# Nanobody variants against a DUF4180 domain-containing protein

This site on the DUF4180 domain-containing protein from Eubacteriales poses a mixed chemical problem. Its helices present methionine, leucine and tyrosine among acidic side chains, while neighbouring loops carry charges of both signs. A binder must cover the nonpolar surface while compensating any polar groups it removes from water.

Target sequence: MKHKILESKDKTKVVRIEDESIVISDEQSFLDLFMTIAYETGENKFIISKDNLTEEFFHLSNKIAGNILQKLINYKMKLAIIGDFSNHESNALNAFIYECNQGNDIFFVESEIEALNRLSNS

Starting nanobody (VHH): QVQLVESGGGLVQPGGSLRLSCAASGFTDSDSFMIWVRQAPGKGPEWIAYIDSNDDTVRDDSTKGRFTISRDNAKNTLYLQMTSLKPEDTALYYCARKDFKTDKFDYRGPGTQVTVSS

Predicted structure:
Amino acid sequence: MKHKILESKDKTKVVRIEDESIVISDEQSFLDLFMTIAYETGENKFIISKDNLTEEFFHLSNKIAGNILQKLINYKMKLAIIGDFSNHESNALNAFIYECNQGNDIFFVESEIEALNRLSNS
Amino acid sequence: QVQLVESGGGLVQPGGSLRLSCAASGFTDSDSFMIWVRQAPGKGPEWIAYIDSNDDTVRDDSTKGRFTISRDNAKNTLYLQMTSLKPEDTALYYCARKDFKTDKFDYRGPGTQVTVSS
């Protein structure tokens, strides 16, 4: 899969996944992607685009996002998602994004620079 | 010296079984996150299964329950029991291990070849 390695000033390496064909729709597609790339690169911190996630990820009642967060924690991996998160009409989704951004495992950010900064401090 | 060495591969007919082993040596940590990965010619690596320090396991659905991961902590050895083998299972099979301090797959073996052909 298409990716590049980014390095912060503190020497933290982060994998930026740049493959538009990647679709994460559930826990299994998440595991298939991130276990493979973690093995291939030897890294545990990743950046994807919001466009790599299906709309179902953002429907919290189906538990996809919560289950993926639990897998990130269990497998000692960190993830930043780049996209526009300012136009959410769901209070539950806004609260979930806020809580994730206060934690250390998954981040919803607007730029690669911000993603790299958050992952290097996690 | 830190090493992972896979063994147990070979030529097998469709429907056959193999047990792969991954012997780990030179490690000072007793618990680790370990995986099996395979790579067919001309393809990228494909994750198969993992086992964590509590012996909790997850496997990729593509094997449809034909493969079972396990380990013997006293021997520091990881196993992959493969059954009902198919030609599409032909690949180089690798084990890998996370370093408990870095949480990265810093250790991987050279692989063992599995060939499923009549």
């Amino acid at each position: 899969m298409k990716h590049k390695i980014l390095e912060s000033k503190d020497k933290t390496k982060v994998v930026r996944i740049e493959d538009e064909s990647i679709v994460i729709s559930d826990e299994q597609s998440f595991l298939d992607l991130f276990m493979t790339i973690a093995y291939e690169t030897g890294e545990n911190k990743f950046i994807i685009s919001k466009d790599n996630l299906t709309e179902e990820f953002f429907h919290l009642s189906n538990k996809i996002a919560g289950n993926i967060l639990q897998k990130l924690i269990n497998y000692k991996m960190k993830l930043a998602i780049i996209g526009d998160f300012s136009n959410h009409e769901s209070n539950a989704l806004n609260a979930f994004i806020y809580e994730c951004n206060q934690g250390n495992d998954i981040f919803f950010v607007e730029s690669e620079i911000e993603a790299l900064n958050r992952l290097s401090n996690s | 010296q830190v090493q992972l060495v896979e063994s147990g591969g070979g030529l097998v007919q469709p429907g056959g079984s193999l047990r792969l082993s991954c012997a780990a040596s030179g490690f000072t940590d007793s618990d680790s996150f370990m995986i099996w990965v395979r790579q067919a010619p001309g393809k990228g690596p494909e994750w198969i299964a993992y086992i964590d320090s509590n012996d909790d396991t997850v496997r990729d659905d593509s094997t449809k329950g034909r493969f079972t991961i396990s380990r013997d902590n006293a021997k520091n050895t990881l196993y992959l029991q493969m059954t009902s083998l198919k030609p599409e299972d032909t690949a180089l099979y690798y084990c890998a291990r996370k370093d408990f301090k870095t949480d990265k797959f810093d250790y991987r073996g050279p692989g063992t070849q599995v060939t499923v052909s009549s």

All structures and binding effects here are computational predictions, with no experimental measurement behind them. Numbering is sequential along each chain and follows no antibody scheme. Each variant edits the baseline, the best binder so far, and is compared with it.

## 1. I35W

I35W, in CDR1, is predicted to bind far more weakly. Binder Ile35 rests against target Tyr39, whereas the tryptophan variant cannot be placed reliably. The rigid indole is probably too bulky for this space.

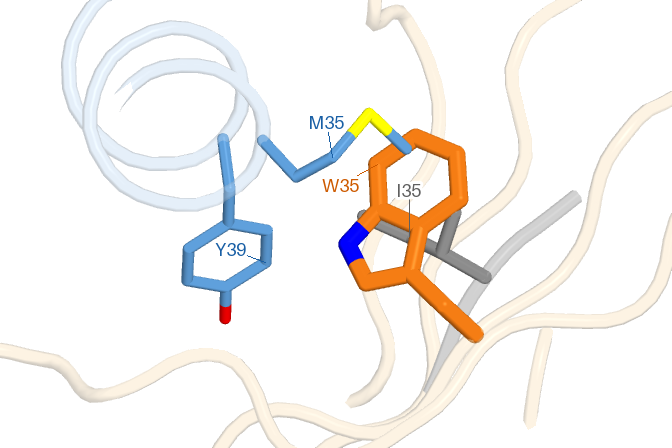
I35W with the old side chain in gray, the new one in orange, and target Met35 and Tyr39 in blue. Only one of the repeated predictions is pictured each time, with dashes for its possible hydrogen bonds; the text counts only contacts that most of the models share.

## 2. T102Y/D103Y

The CDR3 pair T102Y/D103Y ranks far worse. Both original residues hydrogen-bond through their backbones to target Asn44, and binder Asp103 also touches target Lys76. No dependable complex emerges. Two large rings may disrupt the loop's fit, but their effects cannot be separated.

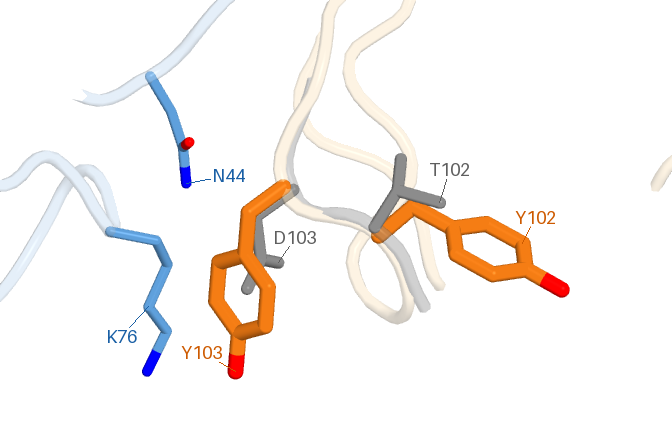
T102Y/D103Y beside target Asn44 and Lys76.

## 3. Y50N/F105S

Y50N/F105S, spanning CDR2 and CDR3, is expected to hurt greatly. Binder Tyr50 lies against target Met35 and Tyr75, hydrogen-bonding to the latter, while binder Phe105 covers target Ala38 and Tyr39. The variant's placement is uncertain, plausibly because small polar side chains give up too much nonpolar contact.

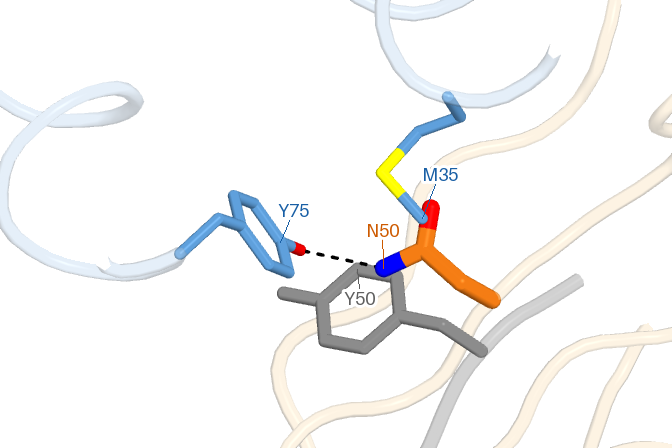
Y50N near target Met35 and Tyr75.

## 4. D103E

D103E is predicted to be neutral and is not kept. Binder Glu103 preserves the backbone hydrogen bond to target Asn44 and the contact with target Lys76, so a longer acid appears to fit. Binder Asp31 gains a salt bridge to that lysine, without evident net benefit.

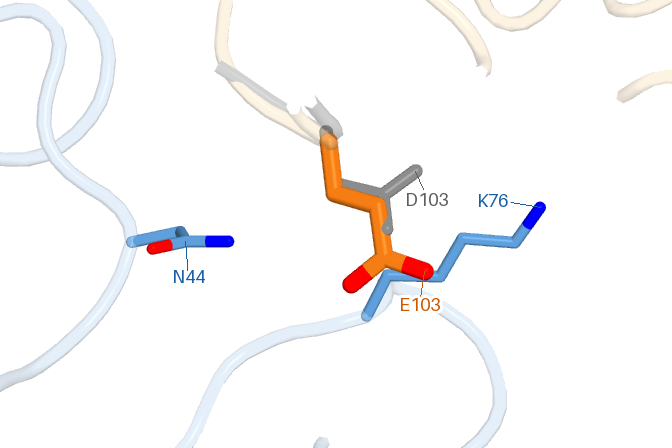
D103E with target Asn44 and Lys76.

## 5. D103G/K104R

D103G/K104R ranks about the same, leaving the baseline unchanged. Binder Gly103 only grazes target Asn44 and Lys76, and binder Ile35 loses contact with target Tyr39. In CDR3, Arg104 retains lysine's salt bridge to target Glu43 and adds a hydrogen bond to the backbone of target Gly42. Gains and losses may cancel.

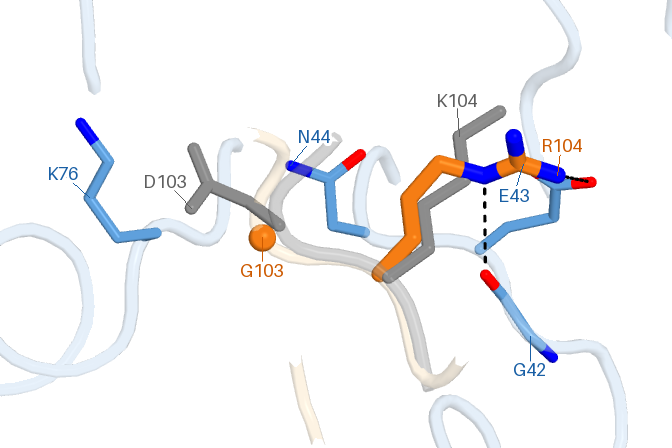
D103G/K104R with target Gly42, Glu43, Asn44 and Lys76.

## 6. K98R/K104R

Weaker binding is predicted for K98R/K104R. In the baseline's CDR3, Lys98 hydrogen-bonds to the backbone of target Tyr75 and Lys104 pairs with target Glu43. Both charges survive, yet the new contacts are unresolved. Since K104R is tolerated alongside D103G, suspicion falls on the larger Arg98, although it is never tested alone.

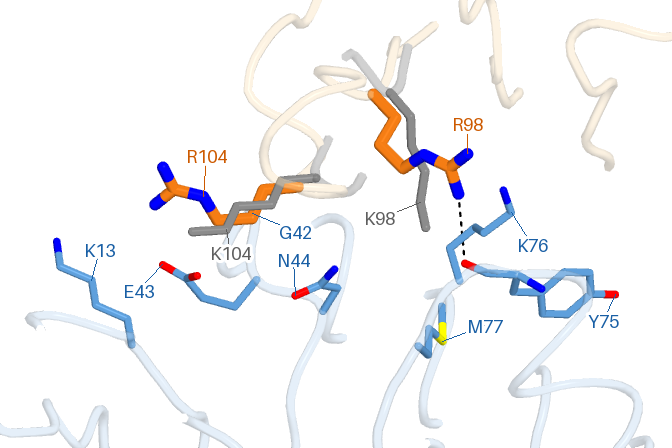
K98R/K104R amid target residues including Glu43, Tyr75 and Lys76.

## 7. K98G/D103G

K98G/D103G is predicted to be strongly deleterious. It removes the amine that reaches the backbone of target Tyr75 and the side chain beside target Lys76, and yields no trustworthy binding geometry. Two glycines may also leave CDR3 too flexible.

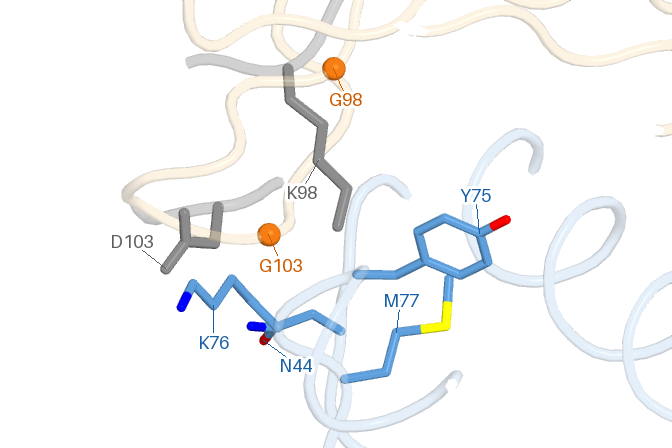
K98G/D103G near target Asn44, Tyr75, Lys76 and Met77.

## 8. K104N

On its own, K104N ranks far worse. Binder Lys104 lies along target Gly42 and forms a salt bridge with target Glu43, which the shorter, neutral asparagine cannot make. The variant has no well-defined orientation, but the result suggests a need for reach and positive charge.

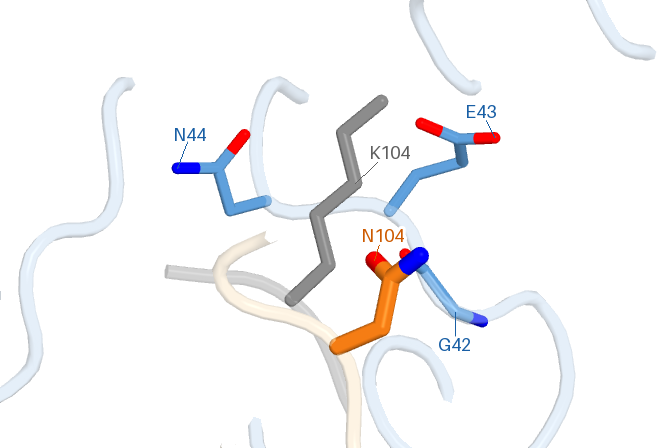
K104N beside target Gly42, Glu43 and Asn44.

## 9. D103N

D103N is expected to hurt. The model is too uncertain to show whether aspartate's contacts with target Asn44 and Lys76 persist. Losing negative charge near that lysine may contribute, though the neutral D103G/K104R result shows that an acid is not always required.

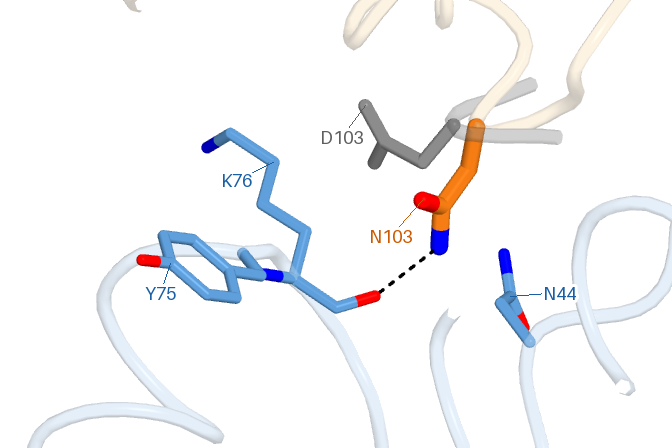
D103N with target Asn44, Tyr75 and Lys76.

## 10. D103R/K104R

D103R/K104R is predicted to bind much more weakly, so the starting design remains the baseline. No reliable arrangement replaces the original contacts with the target loops. Reversing the charge at binder position 103 could repel target Lys76, but this pair does not isolate that effect.

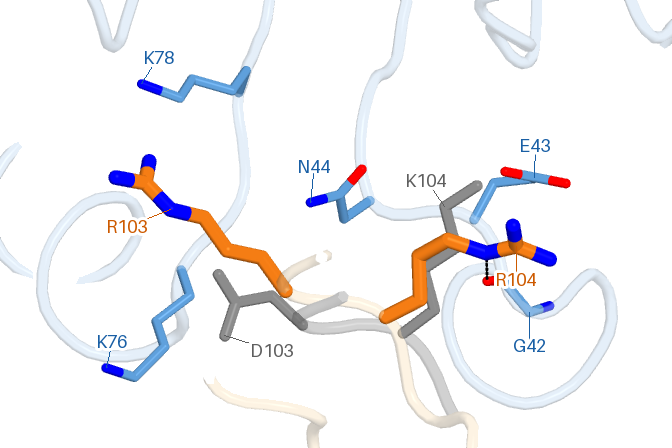
D103R/K104R among target residues including Glu43, Lys76 and Lys78.

## 11. Y50M

Y50M is predicted to bind more tightly and becomes the baseline. Binder Met50 keeps tyrosine's contacts with target Met35 and Tyr75 but gives up the hydrogen bond. That bond appears dispensable, and a flexible thioether may fit this nonpolar patch better than a rigid ring.

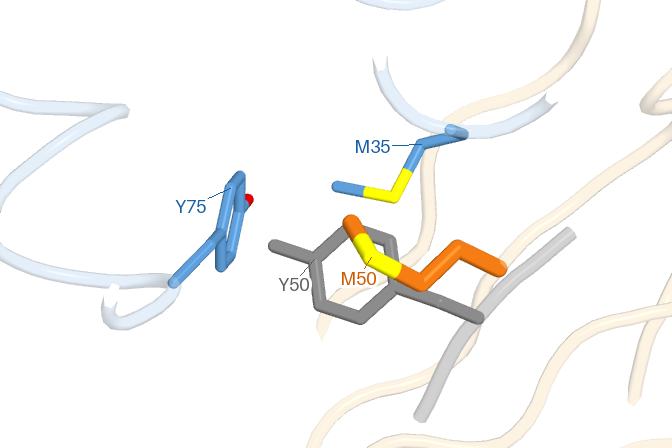
Y50M against target Met35 and Tyr75.

## 12. I35M/F100N

I35M/F100N ranks better, and both edits are carried forward. Binder Met35 meets target Tyr39 as isoleucine does, while CDR3 position 100 has no persistent target contact before or after. Binder Val58 loses contact with target Leu31, and binder Phe105 with target Met35 and Ala38. Methionine may adapt where tryptophan cannot, but the contacts neither explain the gain nor assign it to one edit.

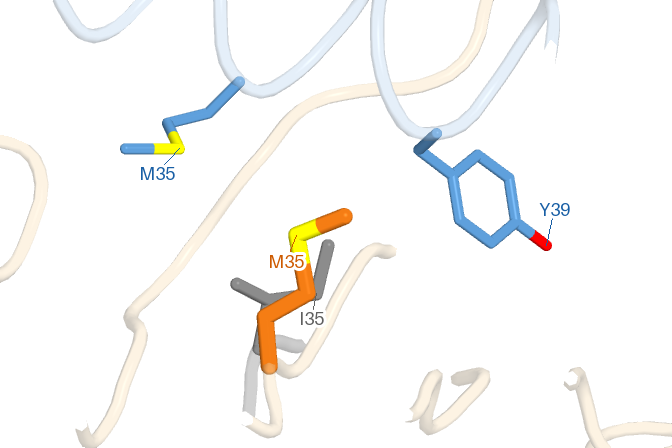
The binder's I35M edit with target Met35 and Tyr39.

## 13. D103T

D103T is predicted to be deleterious and is dropped. Binder Thr103 keeps aspartate's contacts with target Asn44 and Lys76 and even adds a hydrogen bond to Asn44. The contacts therefore do not explain the decline. As with D103N, uncompensated loss of charge may matter.

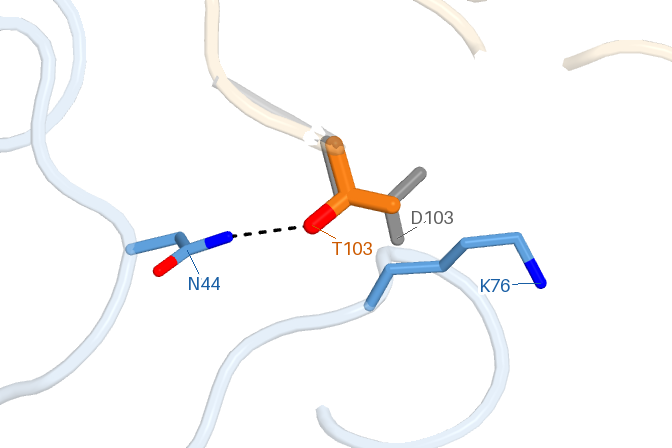
D103T beside target Asn44 and Lys76.

## 14. F33R/K104R

A large loss of binding is predicted for F33R/K104R, so the baseline stands. In CDR1, Phe33 leans on target Asn74 and Tyr75; arginine still touches Tyr75 and hydrogen-bonds to the Asn74 backbone. Binder Arg104 stays near target Glu43 but here loses the salt bridge. That loss, the missing aromatic ring, or both could be responsible.

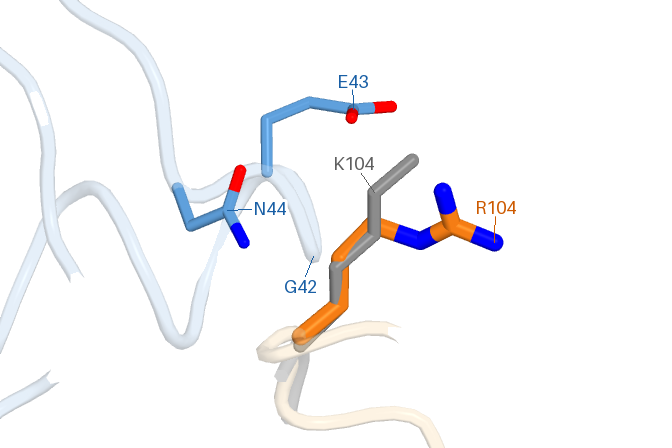
K104R with target Gly42, Glu43 and Asn44.

## 15. S53P/R59N

The CDR2 pair S53P/R59N is expected to help and joins the baseline. Neither serine nor proline at 53 engages the target consistently, and binder Asn59 keeps arginine's backbone hydrogen bond to target Gln28. Elsewhere, binder Met35 gains contact with target Met35, while binder Phe33 loses target Asn74. Proline may stiffen the loop favorably, but neither edit can be credited alone.

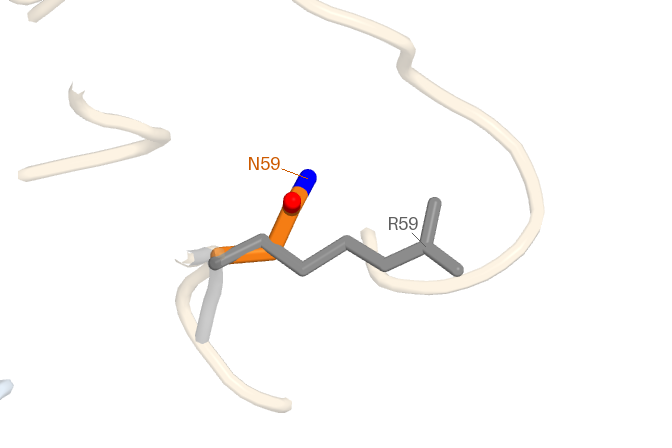
R59N, with no target residue close enough to be drawn.

## 16. K98E

K98E ranks far worse and is not kept. Binder Glu98 and Asp103 both gain salt bridges to target Lys76, but lysine's hydrogen bond to the backbone of target Tyr75 disappears. Glutamate cannot donate to a backbone carbonyl, and the new ion pairs apparently do not compensate.

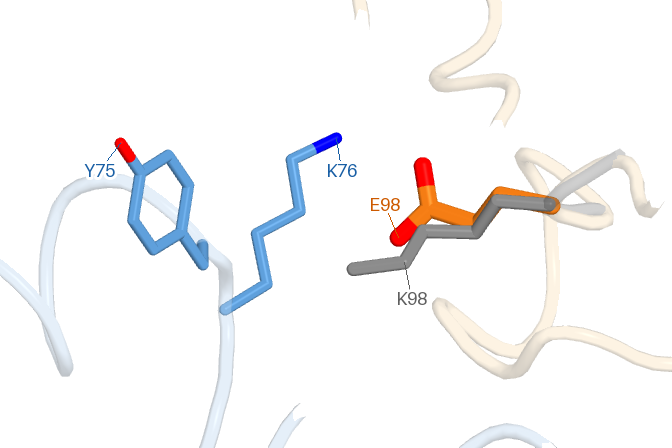
K98E near target Tyr75 and Lys76.

## The best design and what the target wants

Variant 15 is the best overall. It carries I35M/Y50M/S53P/R59N/F100N, ranks far better than the start and has a confidently predicted interface.

Final sequence: QVQLVESGGGLVQPGGSLRLSCAASGFTDSDSFMMWVRQAPGKGPEWIAMIDPNDDTVNDDSTKGRFTISRDNAKNTLYLQMTSLKPEDTALYYCARKDNKTDKFDYRGPGTQVTVSS

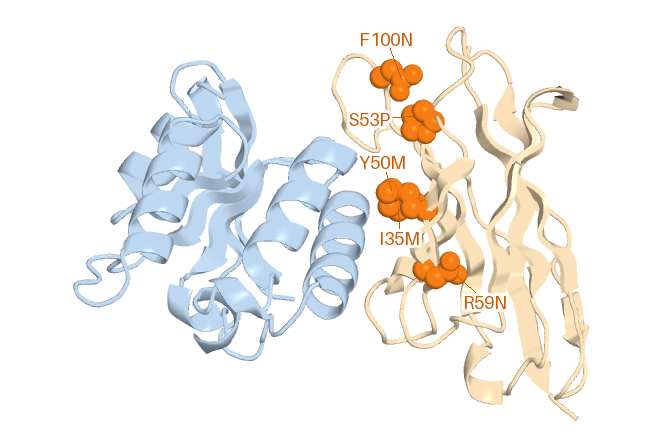
The final complex, with the target in pale blue, the binder in pale orange and side chains that differ from the start as orange spheres.

Over the target helices, the predictions favor adaptable nonpolar side chains. Binder Met35 and Met50, with Phe33, cover target Met35, Tyr39 and Tyr75. Framework residues, never varied here, extend this surface: Val37, Pro45 and Arg108 meet target Tyr39, and Trp47 spans target Leu31, Asp32, Met35 and Thr36. Binder Met35, Pro53, Asn59 and Asn100 are supported only through paired edits.

In CDR3, the predictions favor well-placed polar groups: Lys98 for the backbone of target Tyr75, a long positive side chain at 104 for target Glu43, and backbone hydrogen bonds from 102 and 103 to target Asn44. Aspartate or glutamate is the safest choice at 103, beside target Lys76.

The predictions disfavor tryptophan at binder position 35, glutamate at 98, asparagine or threonine at 103, and asparagine at 104. They also argue against paired tyrosines or glycines at the CDR3 contacts tested, and against making both 50 and 105 small and polar.